# Reading a minibinder's interface with CcmA

A tryptophan on one of the target's helices offers a binder both a broad ring to lean on and an NH group to hydrogen-bond with. The target is CcmA, the ATP-binding protein of a heme ABC exporter, from Candidatus Paracaedibacteraceae, and its partner here is an 84-residue helical minibinder.

Target sequence: MGDALISNPLLHINNLSVFRDDTPILIDLSLTIKSGDWVVIRGRNGCGKSTLLKTIVGLVQPTTGGISISDYAYLGHSNGLRDSMTVGQHLKFMANWFKEPLQSTPVDHLKDLYIHQLSAGLKRQLALSQFILCHRPLWIMDEPLDNLDTQSRDFFLSIMQNHIKKGGAILQTSHELIPMSGVKEFFLDQMK

Starting binder: MTEEEKIERALEILDELKDMVNSESKDKELKKELKEEAIELFEEIDLDDLMEYMEEYVKENGSGLRLGLLDAEVIGGLIEDIDD

Predicted complex (target, then binder):
Amino acid sequence: MGDALISNPLLHINNLSVFRDDTPILIDLSLTIKSGDWVVIRGRNGCGKSTLLKTIVGLVQPTTGGISISDYAYLGHSNGLRDSMTVGQHLKFMANWFKEPLQSTPVDHLKDLYIHQLSAGLKRQLALSQFILCHRPLWIMDEPLDNLDTQSRDFFLSIMQNHIKKGGAILQTSHELIPMSGVKEFFLDQMK
Amino acid sequence: MTEEEKIERALEILDELKDMVNSESKDKELKKELKEEAIELFEEIDLDDLMEYMEEYVKENGSGLRLGLLDAEVIGGLIEDIDD
Repeated sequence: MGDALISNPLLHINNLSVFRDDTPILIDLSLTIKSGDWVVIRGRNGCGKSTLLKTIVGLVQPTTGGISISDYAYLGHSNGLRDSMTVGQHLKFMANWFKEPLQSTPVDHLKDLYIHQLSAGLKRQLALSQFILCHRPLWIMDEPLDNLDTQSRDFFLSIMQNHIKKGGAILQTSHELIPMSGVKEFFLDQMK
Repeated sequence: MTEEEKIERALEILDELKDMVNSESKDKELKKELKEEAIELFEEIDLDDLMEYMEEYVKENGSGLRLGLLDAEVIGGLIEDIDD
């Protein structure tokens, strides 16, 4: 008798439905994410991808169903940055928040610039830098690699690969193919 | 307002905005006023004070299912994203 080792999931969604204005946005959705899972939510624009992520993190309340989730880090559509801070101030704040020493990031050379001076791609790189410092097991990200050049995209993909390799998990949206074997796709608009 | 009062007001506004989204409130003017107040408070709050407040809040209230919503940097993004 060889029972496999059973581990608790990092995210468990059980028959989740979300209605807005009596319009069904998500219908009877179930998803389990375990250590090592890299899940990409796919679907047409407007099919509920961002609503799903917002529901998982508690901003939108389920109409029915339940969610059980471990500690996580979240990056939504907006970067959550303060335009009045410098890049260096932001990185120092994040290191203190995660209780980690300041580490090298792709934006270190910009440390003296104010965040409002950054391009959209540079703001996104700064927002992604939290994941260099983060030790939380589940990462939830809405189009994390948008607006990045190839070098920056490859860098953050390697950070994400290492997270999976260490037993973490990722739930994200993406319009583009993630060039990793074992990435699981979850198609939202085929459930309607 | 003290720094603690600013932080508590900003978090209260985030809860109210969340309730309005989930109750499907149609009061666009109230949402706009609350978002503007929350963004202004978020920009005024001392980050070291915010970090200290949030660390204590998590210790007293647990790391719960929604701990990520209480990350100091996430608050600003959630306010901006709340209306889709």

That tryptophan is the target's Trp97. Every structure and effect on binding below is a computational prediction rather than a measurement. Each design is made from and compared with the working design, meaning the best so far.

## Helix 3 and the binder's loops

Q: What is the predicted consequence of M51K for binding?

A: Binding is predicted to be about the same. In binder helix 3, Met51 rests against the target's Asn96 and Trp97. Lysine keeps the Trp97 contact, plausibly through its long hydrocarbon stem, but brings a positive charge near the target's Lys99. Methionine stays.

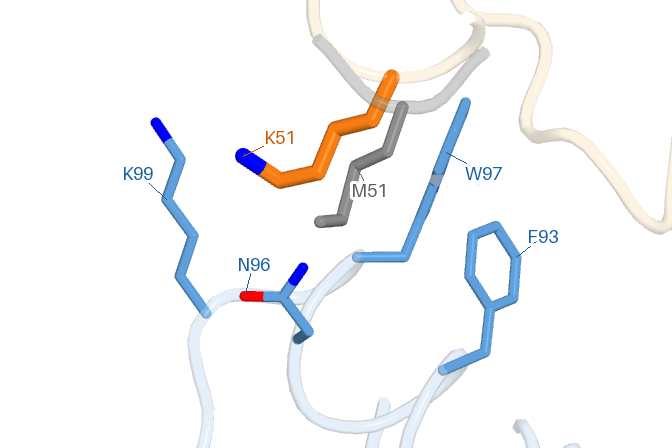
M51K near target Asn96, Trp97 and Lys99, with the old side chain gray, the new one orange and target residues blue. Here and below, any dashes link polar atoms that lie close in one sampled model; only those that persist from model to model count as bonds in the text.

Q: Is E24Q+K26V expected to bind worse than the working design?

A: Yes, it is predicted to be worse. Binder loop residue Glu24 hydrogen-bonds to the backbone of target Asp21, while Lys26 forms a salt bridge with that aspartate. The variant cannot be placed reliably on the target. Losing these polar links may be the cause, though neither mutation is isolated. Both are dropped.

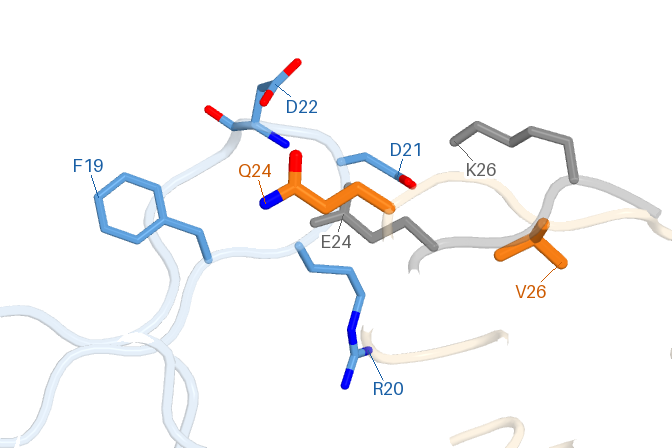
E24Q+K26V beside target Phe19, Arg20, Asp21 and Asp22.

Q: How does K18R+L65V affect the computed favourability of binding?

A: It goes down in the model. Lys18, in binder helix 1, only grazes target Gly58 and Leu59, while the binder's loop residue Leu65 lies against target Ile69. A shorter valine might not reach as well, but there is no dependable pose to check. Neither mutation is kept.

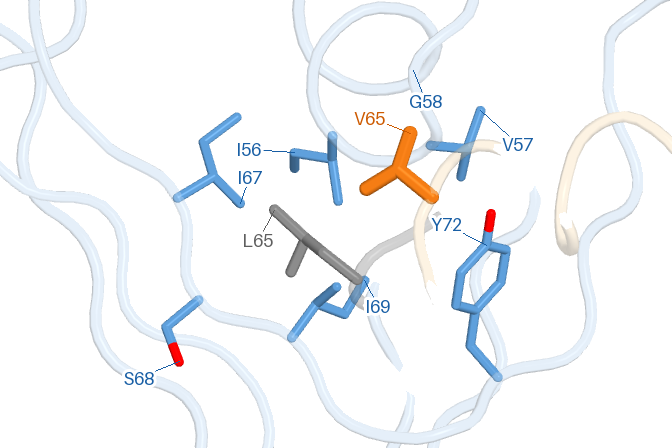
L65V near target Val57, Ile69 and Tyr72.

Q: Judge F42E+L65F: does predicted binding drop?

A: Yes, predicted binding drops sharply. Phe42, in binder helix 2, leans on target Arg82 and hydrogen-bonds to it through the backbone. Glutamate trades that ring for a charge, while phenylalanine adds bulk where Leu65 meets target Ile69. Either could disturb packing, but the pose is too uncertain to tell. The pair is discarded.

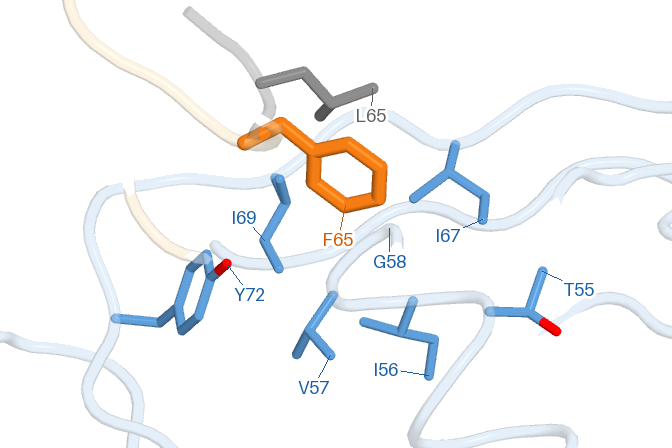
L65F near target Ile56, Val57, Ile69 and Tyr72.

## Helix 4 and the middle of the site

Q: What happens to predicted affinity when E73F+G76L is introduced?

A: Predicted affinity rises greatly. In binder helix 4, Glu73 sits against target His90 and Phe93. Phenylalanine keeps the Phe93 contact and probably suits that aromatic neighbour better than a charge does. Leu76 presses on target Gly80, which glycine hardly reaches, and binder Val74 gains contact with target Tyr74. The pair becomes the working design, with the credit unresolved by this comparison.

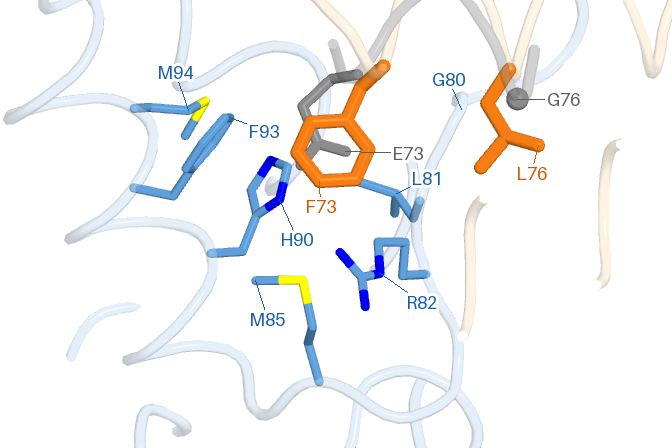
E73F+G76L near target Gly80, His90 and Phe93.

Q: Is the L76G variant predicted to bind the target worse than the working design?

A: No, it is predicted to bind better. The binder shifts, and position 76 exchanges its contact with target Gly80 for a backbone-to-backbone hydrogen bond with the target's own Gly76. Having no side chain probably lets the chains approach closely. Binder Val21, Leu50 and Leu69 also gain contacts with target Leu59, Trp97 and Gly58, respectively.

This new working design differs from the start only by E73F, so the earlier gain belongs to the phenylalanine.

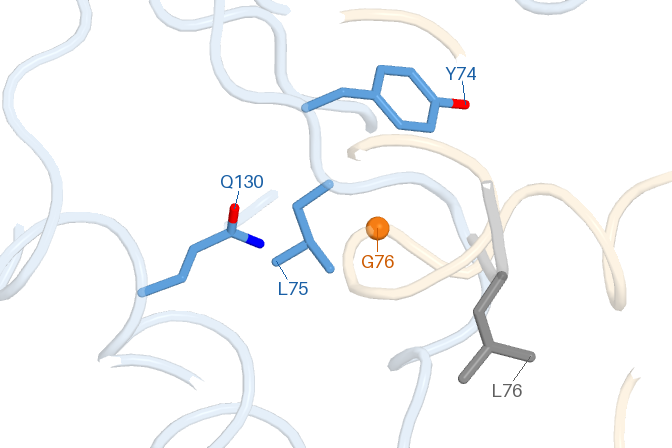
L76G near target Tyr74, Leu75 and Gln130, with the old binder laid onto the new pose.

## The Gln61 loop and the surface around Trp97

Q: How would you summarise the modelled effect of N22I?

A: Modelled binding is greatly reduced. Asn22, in binder helix 1, hydrogen-bonds to the backbone of target Leu59 and Gln61. Isoleucine still touches Gln61, but its side chain cannot make those bonds, which likely explains the loss. Asparagine stays.

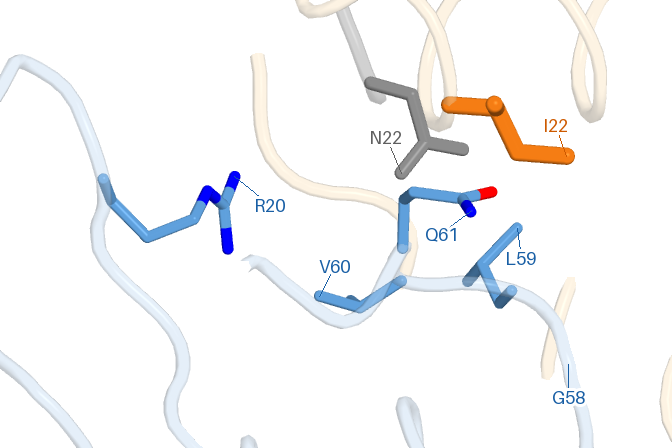
N22I beside target Leu59, Val60 and Gln61.

Q: Is D71V expected to bind worse than the working design?

A: No, the predictions are comparable. Asp71 of binder helix 4 hydrogen-bonds to target Trp97 and forms a salt bridge with Arg136. Valine gives up both links and nestles against target Trp97 and Phe98, so nonpolar contact may compensate. The mutation is not adopted.

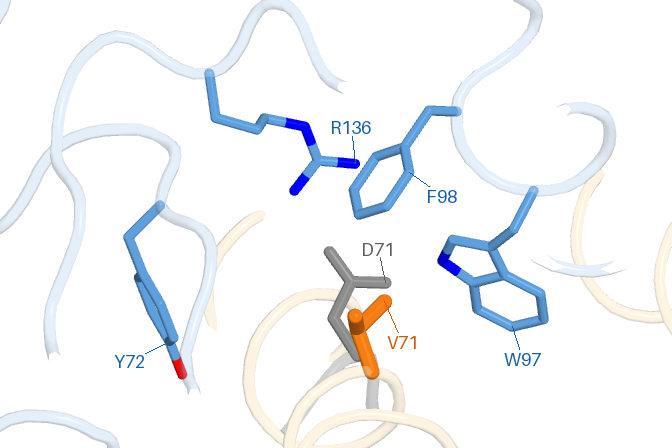
D71V near target Trp97, Phe98 and Arg136.

Q: How does E43N+I75R affect the computed favourability of binding?

A: It is essentially unaffected in the model. In binder helix 2, Asn43 largely loses the contact glutamate makes with target Arg82. In helix 4, Ile75 fits among target Phe93, Met94, Trp97, Phe98 and Gln130. Arginine retains the aromatic contacts and hydrogen-bonds to Gln130, perhaps offsetting repulsion from target Arg136. The working design stands.

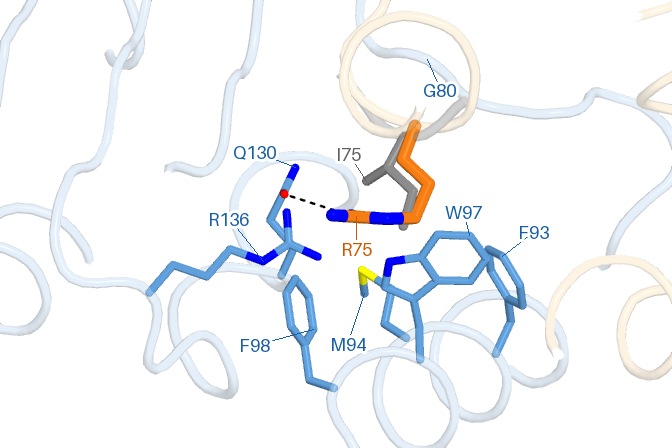
I75R among target Phe93, Trp97, Phe98, Gln130 and Arg136.

## Charged positions around the interface

Q: Judge R66E: does predicted binding drop?

A: No, predicted binding holds steady. In the current pose, neither arginine nor glutamate at this binder loop position makes a lasting target contact, which may be why reversing the charge matters little. Arginine stays.

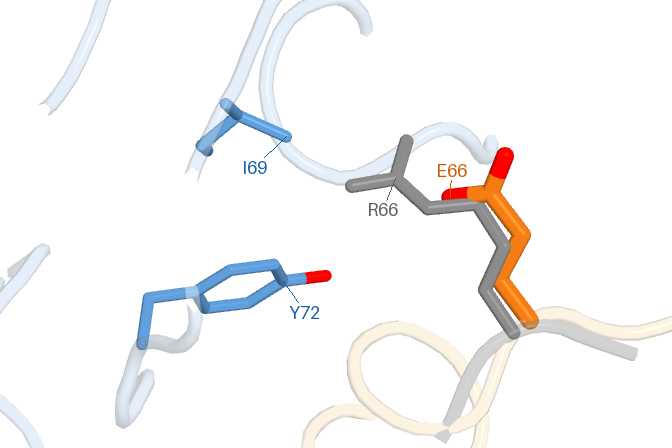
R66E near target Ile69 and Tyr72.

Q: What happens to predicted affinity with K18E+E80R?

A: Predicted affinity falls steeply. The binder's loop residue Glu80 forms a salt bridge with target Arg82; arginine loses it while still touching target Ser78. Binder Glu18 keeps lysine's contact with target Leu59 and adds a hydrogen bond to Gln61, yet binder Val21, Glu24 and Lys26 lose their polar links to target Arg20 and Asp21. Either mutation could be responsible, and both are dropped.

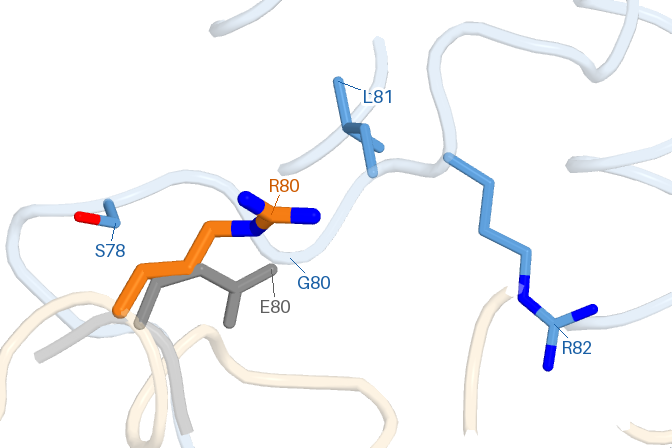
E80R beside target Ser78 and Arg82.

## Helix 4 and the target's aromatic residues

Q: Is the I75T variant predicted to bind the target worse than the working design?

A: No, it is predicted to be equivalent. The smaller threonine keeps contact with target Trp97 and makes a backbone hydrogen bond to Gln130, but no longer reaches Phe93, Met94 or Phe98. New contacts elsewhere, including a hydrogen bond from binder Glu43 to target Ser84, may make up the difference. Isoleucine stays.

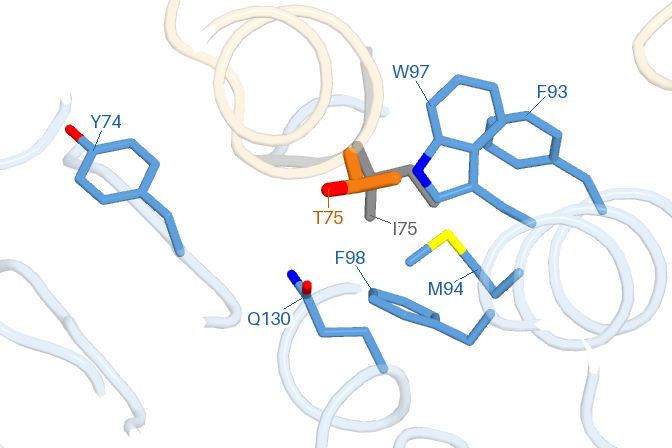
I75T among target Phe93, Met94, Trp97, Phe98 and Gln130.

Q: What is the predicted consequence of I39E+G76Y for binding?

A: Predicted binding is much reduced. Position 39, in binder helix 2, has no stable target contact before or after. Tyr76 lies against target Ala73 and Tyr74 and hydrogen-bonds to Arg136 and the Tyr72 backbone. However, the backbone bond to target Gly76 disappears, as do those from binder Gly68 and Leu69 to Tyr72.

As with leucine, bulk at 76 seems to obstruct backbone pairing, although I39E may contribute. Neither mutation is kept.

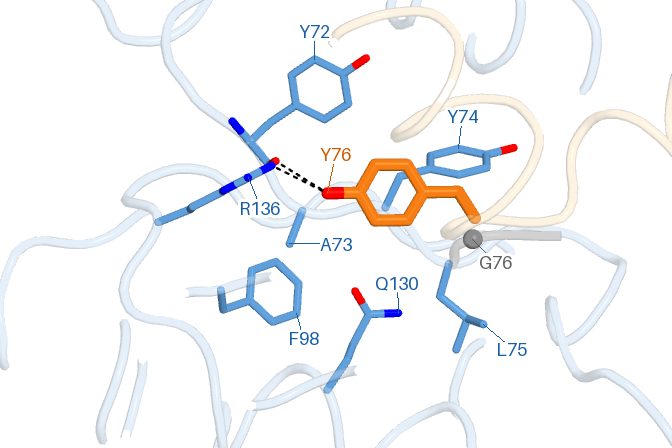
G76Y near target Tyr72, Ala73, Tyr74 and Arg136.

Q: Is A72F expected to bind worse than the working design?

A: Yes, it is predicted to be far worse. Ala72, in binder helix 4, sits against target Tyr74. Phenylalanine also reaches Val57, but binder Leu69 loses its contacts with target Gly58 and Leu59 and its backbone bond to Tyr72. The ring probably wedges a close-fitting surface apart. Alanine stays.

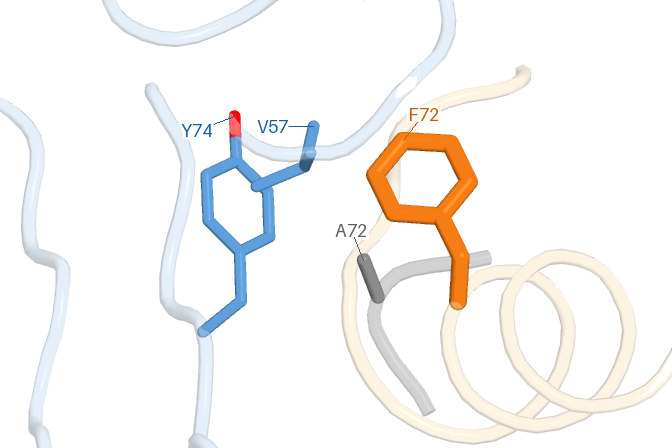
A72F beside target Val57 and Tyr74.

Q: How does L47R+G68S affect the computed favourability of binding?

A: It goes up in the model. In binder helix 3, Leu47 touches target Phe93, whereas arginine lies against Trp97, a ring well suited to a cation, despite the nearby positive charge of target Arg136. In helix 4, Gly68 makes a backbone hydrogen bond to target Tyr72; serine bonds to that residue's backbone and also rests against it.

Binder Phe42 now meets Trp97, Ile39 touches target Arg82, and Glu43 forms a salt bridge with that arginine. Neither mutation can claim the gain alone, and both enter the working design.

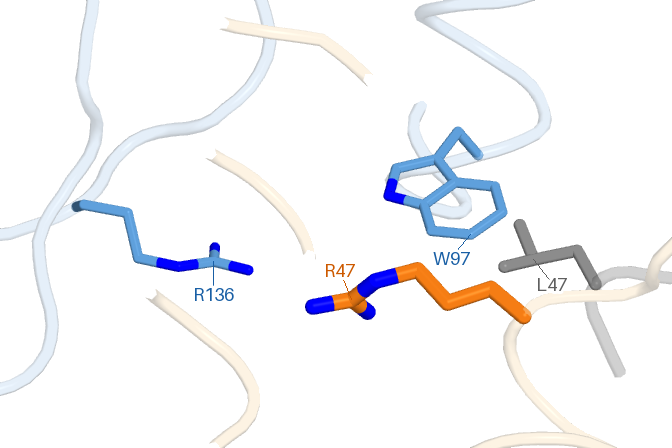
L47R near target Trp97 and Arg136, with the old binder laid onto the new pose.

## From the Asp21 loop to Val57 and Tyr74

Q: Judge E24M: does predicted binding drop?

A: Yes, predicted binding drops. Methionine preserves the binder loop's contact with target Arg20 and Asp21 and removes a negative charge close to that aspartate. It also loses the hydrogen bond to the Asp21 backbone, which apparently matters more than the repulsion. Glutamate stays.

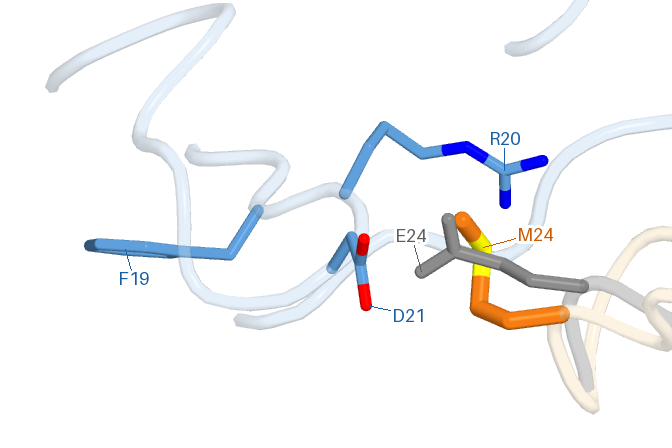
E24M beside target Phe19, Arg20 and Asp21.

Q: What happens to predicted affinity when K18R is introduced alone?

A: Predicted affinity holds steady. Binder Lys18 only brushes target Gly58 and Leu59, while arginine hydrogen-bonds to the Gly58 backbone. Elsewhere, binder Glu80 loses its salt bridge with target Arg82. Lysine stays. The result points to L65V as the likelier problem in K18R+L65V, though the surrounding design has changed.

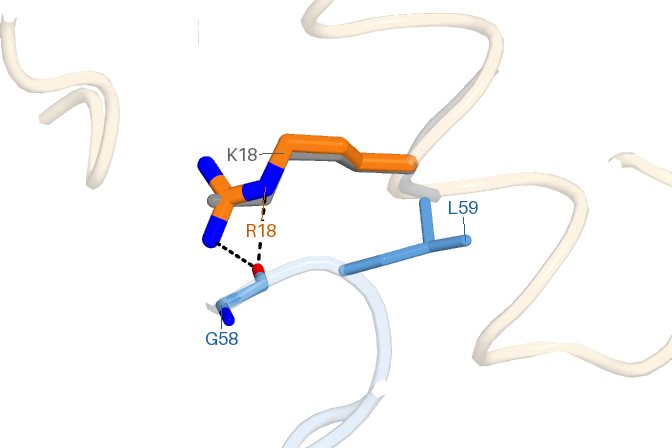
K18R beside target Gly58 and Leu59.

Q: Is the A72L variant predicted to bind the target worse than the working design?

A: Yes, it is predicted to be much worse. Leucine reaches target Val57 and Tyr72 as well as alanine's partner, Tyr74. Meanwhile, binder Phe42 and Arg47 come away from target Trp97, and Ile39 from Arg82. As with phenylalanine, extra bulk here seems to unseat other contacts. Alanine stays.

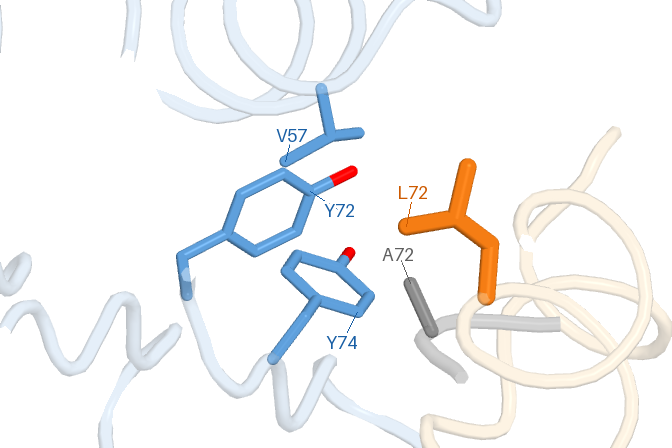
A72L beside target Val57, Tyr72 and Tyr74.

## The whole interface

The best design overall carries L47R+G68S+E73F and is predicted to bind far better than the start.

Final binder: MTEEEKIERALEILDELKDMVNSESKDKELKKELKEEAIELFEEIDRDDLMEYMEEYVKENGSGLRLSLLDAFVIGGLIEDIDD

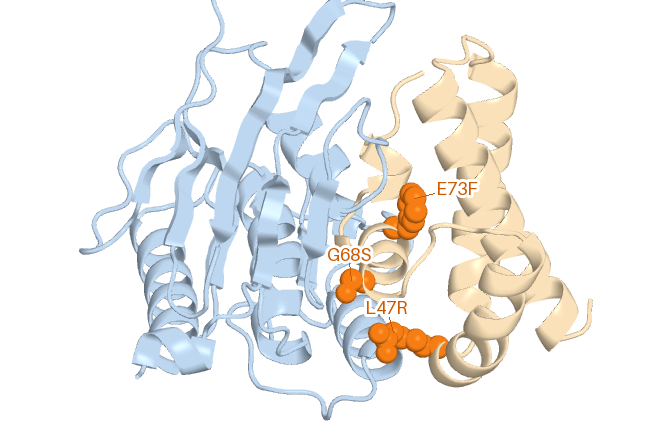
The final complex, with the target pale blue, the binder pale orange and the side chains that differ from the start as orange spheres.

The predictions favour a binder whose helix 4 lies close against the target. That means a small alanine at 72 against target Tyr74, and glycine at 76 to pair with the target's backbone. At 73 they strongly prefer phenylalanine to glutamate. Its ring first meets target Phe93 but ends up against Leu59, so nonpolar character may matter more than a particular partner. Binder Arg47 on target Trp97 and binder Ser68 on target Tyr72 are favoured as a pair.

Around this core, the predictions favour side chains that hydrogen-bond to the target's loop backbones: binder Asn22 to Leu59 and Gln61, and binder Glu24 to Asp21. Binder Lys26, Phe42, Leu65 and Glu80 are prudent to keep, although the evidence comes only from paired mutations. Binder positions 51, 66, 71 and 75 tolerate the replacements tried, and 18 accepts arginine.

The changes to avoid, by these predictions, are bulk at binder positions 72 and 76 and nonpolar replacements at 22 and 24, even when the new side chain still touches the target.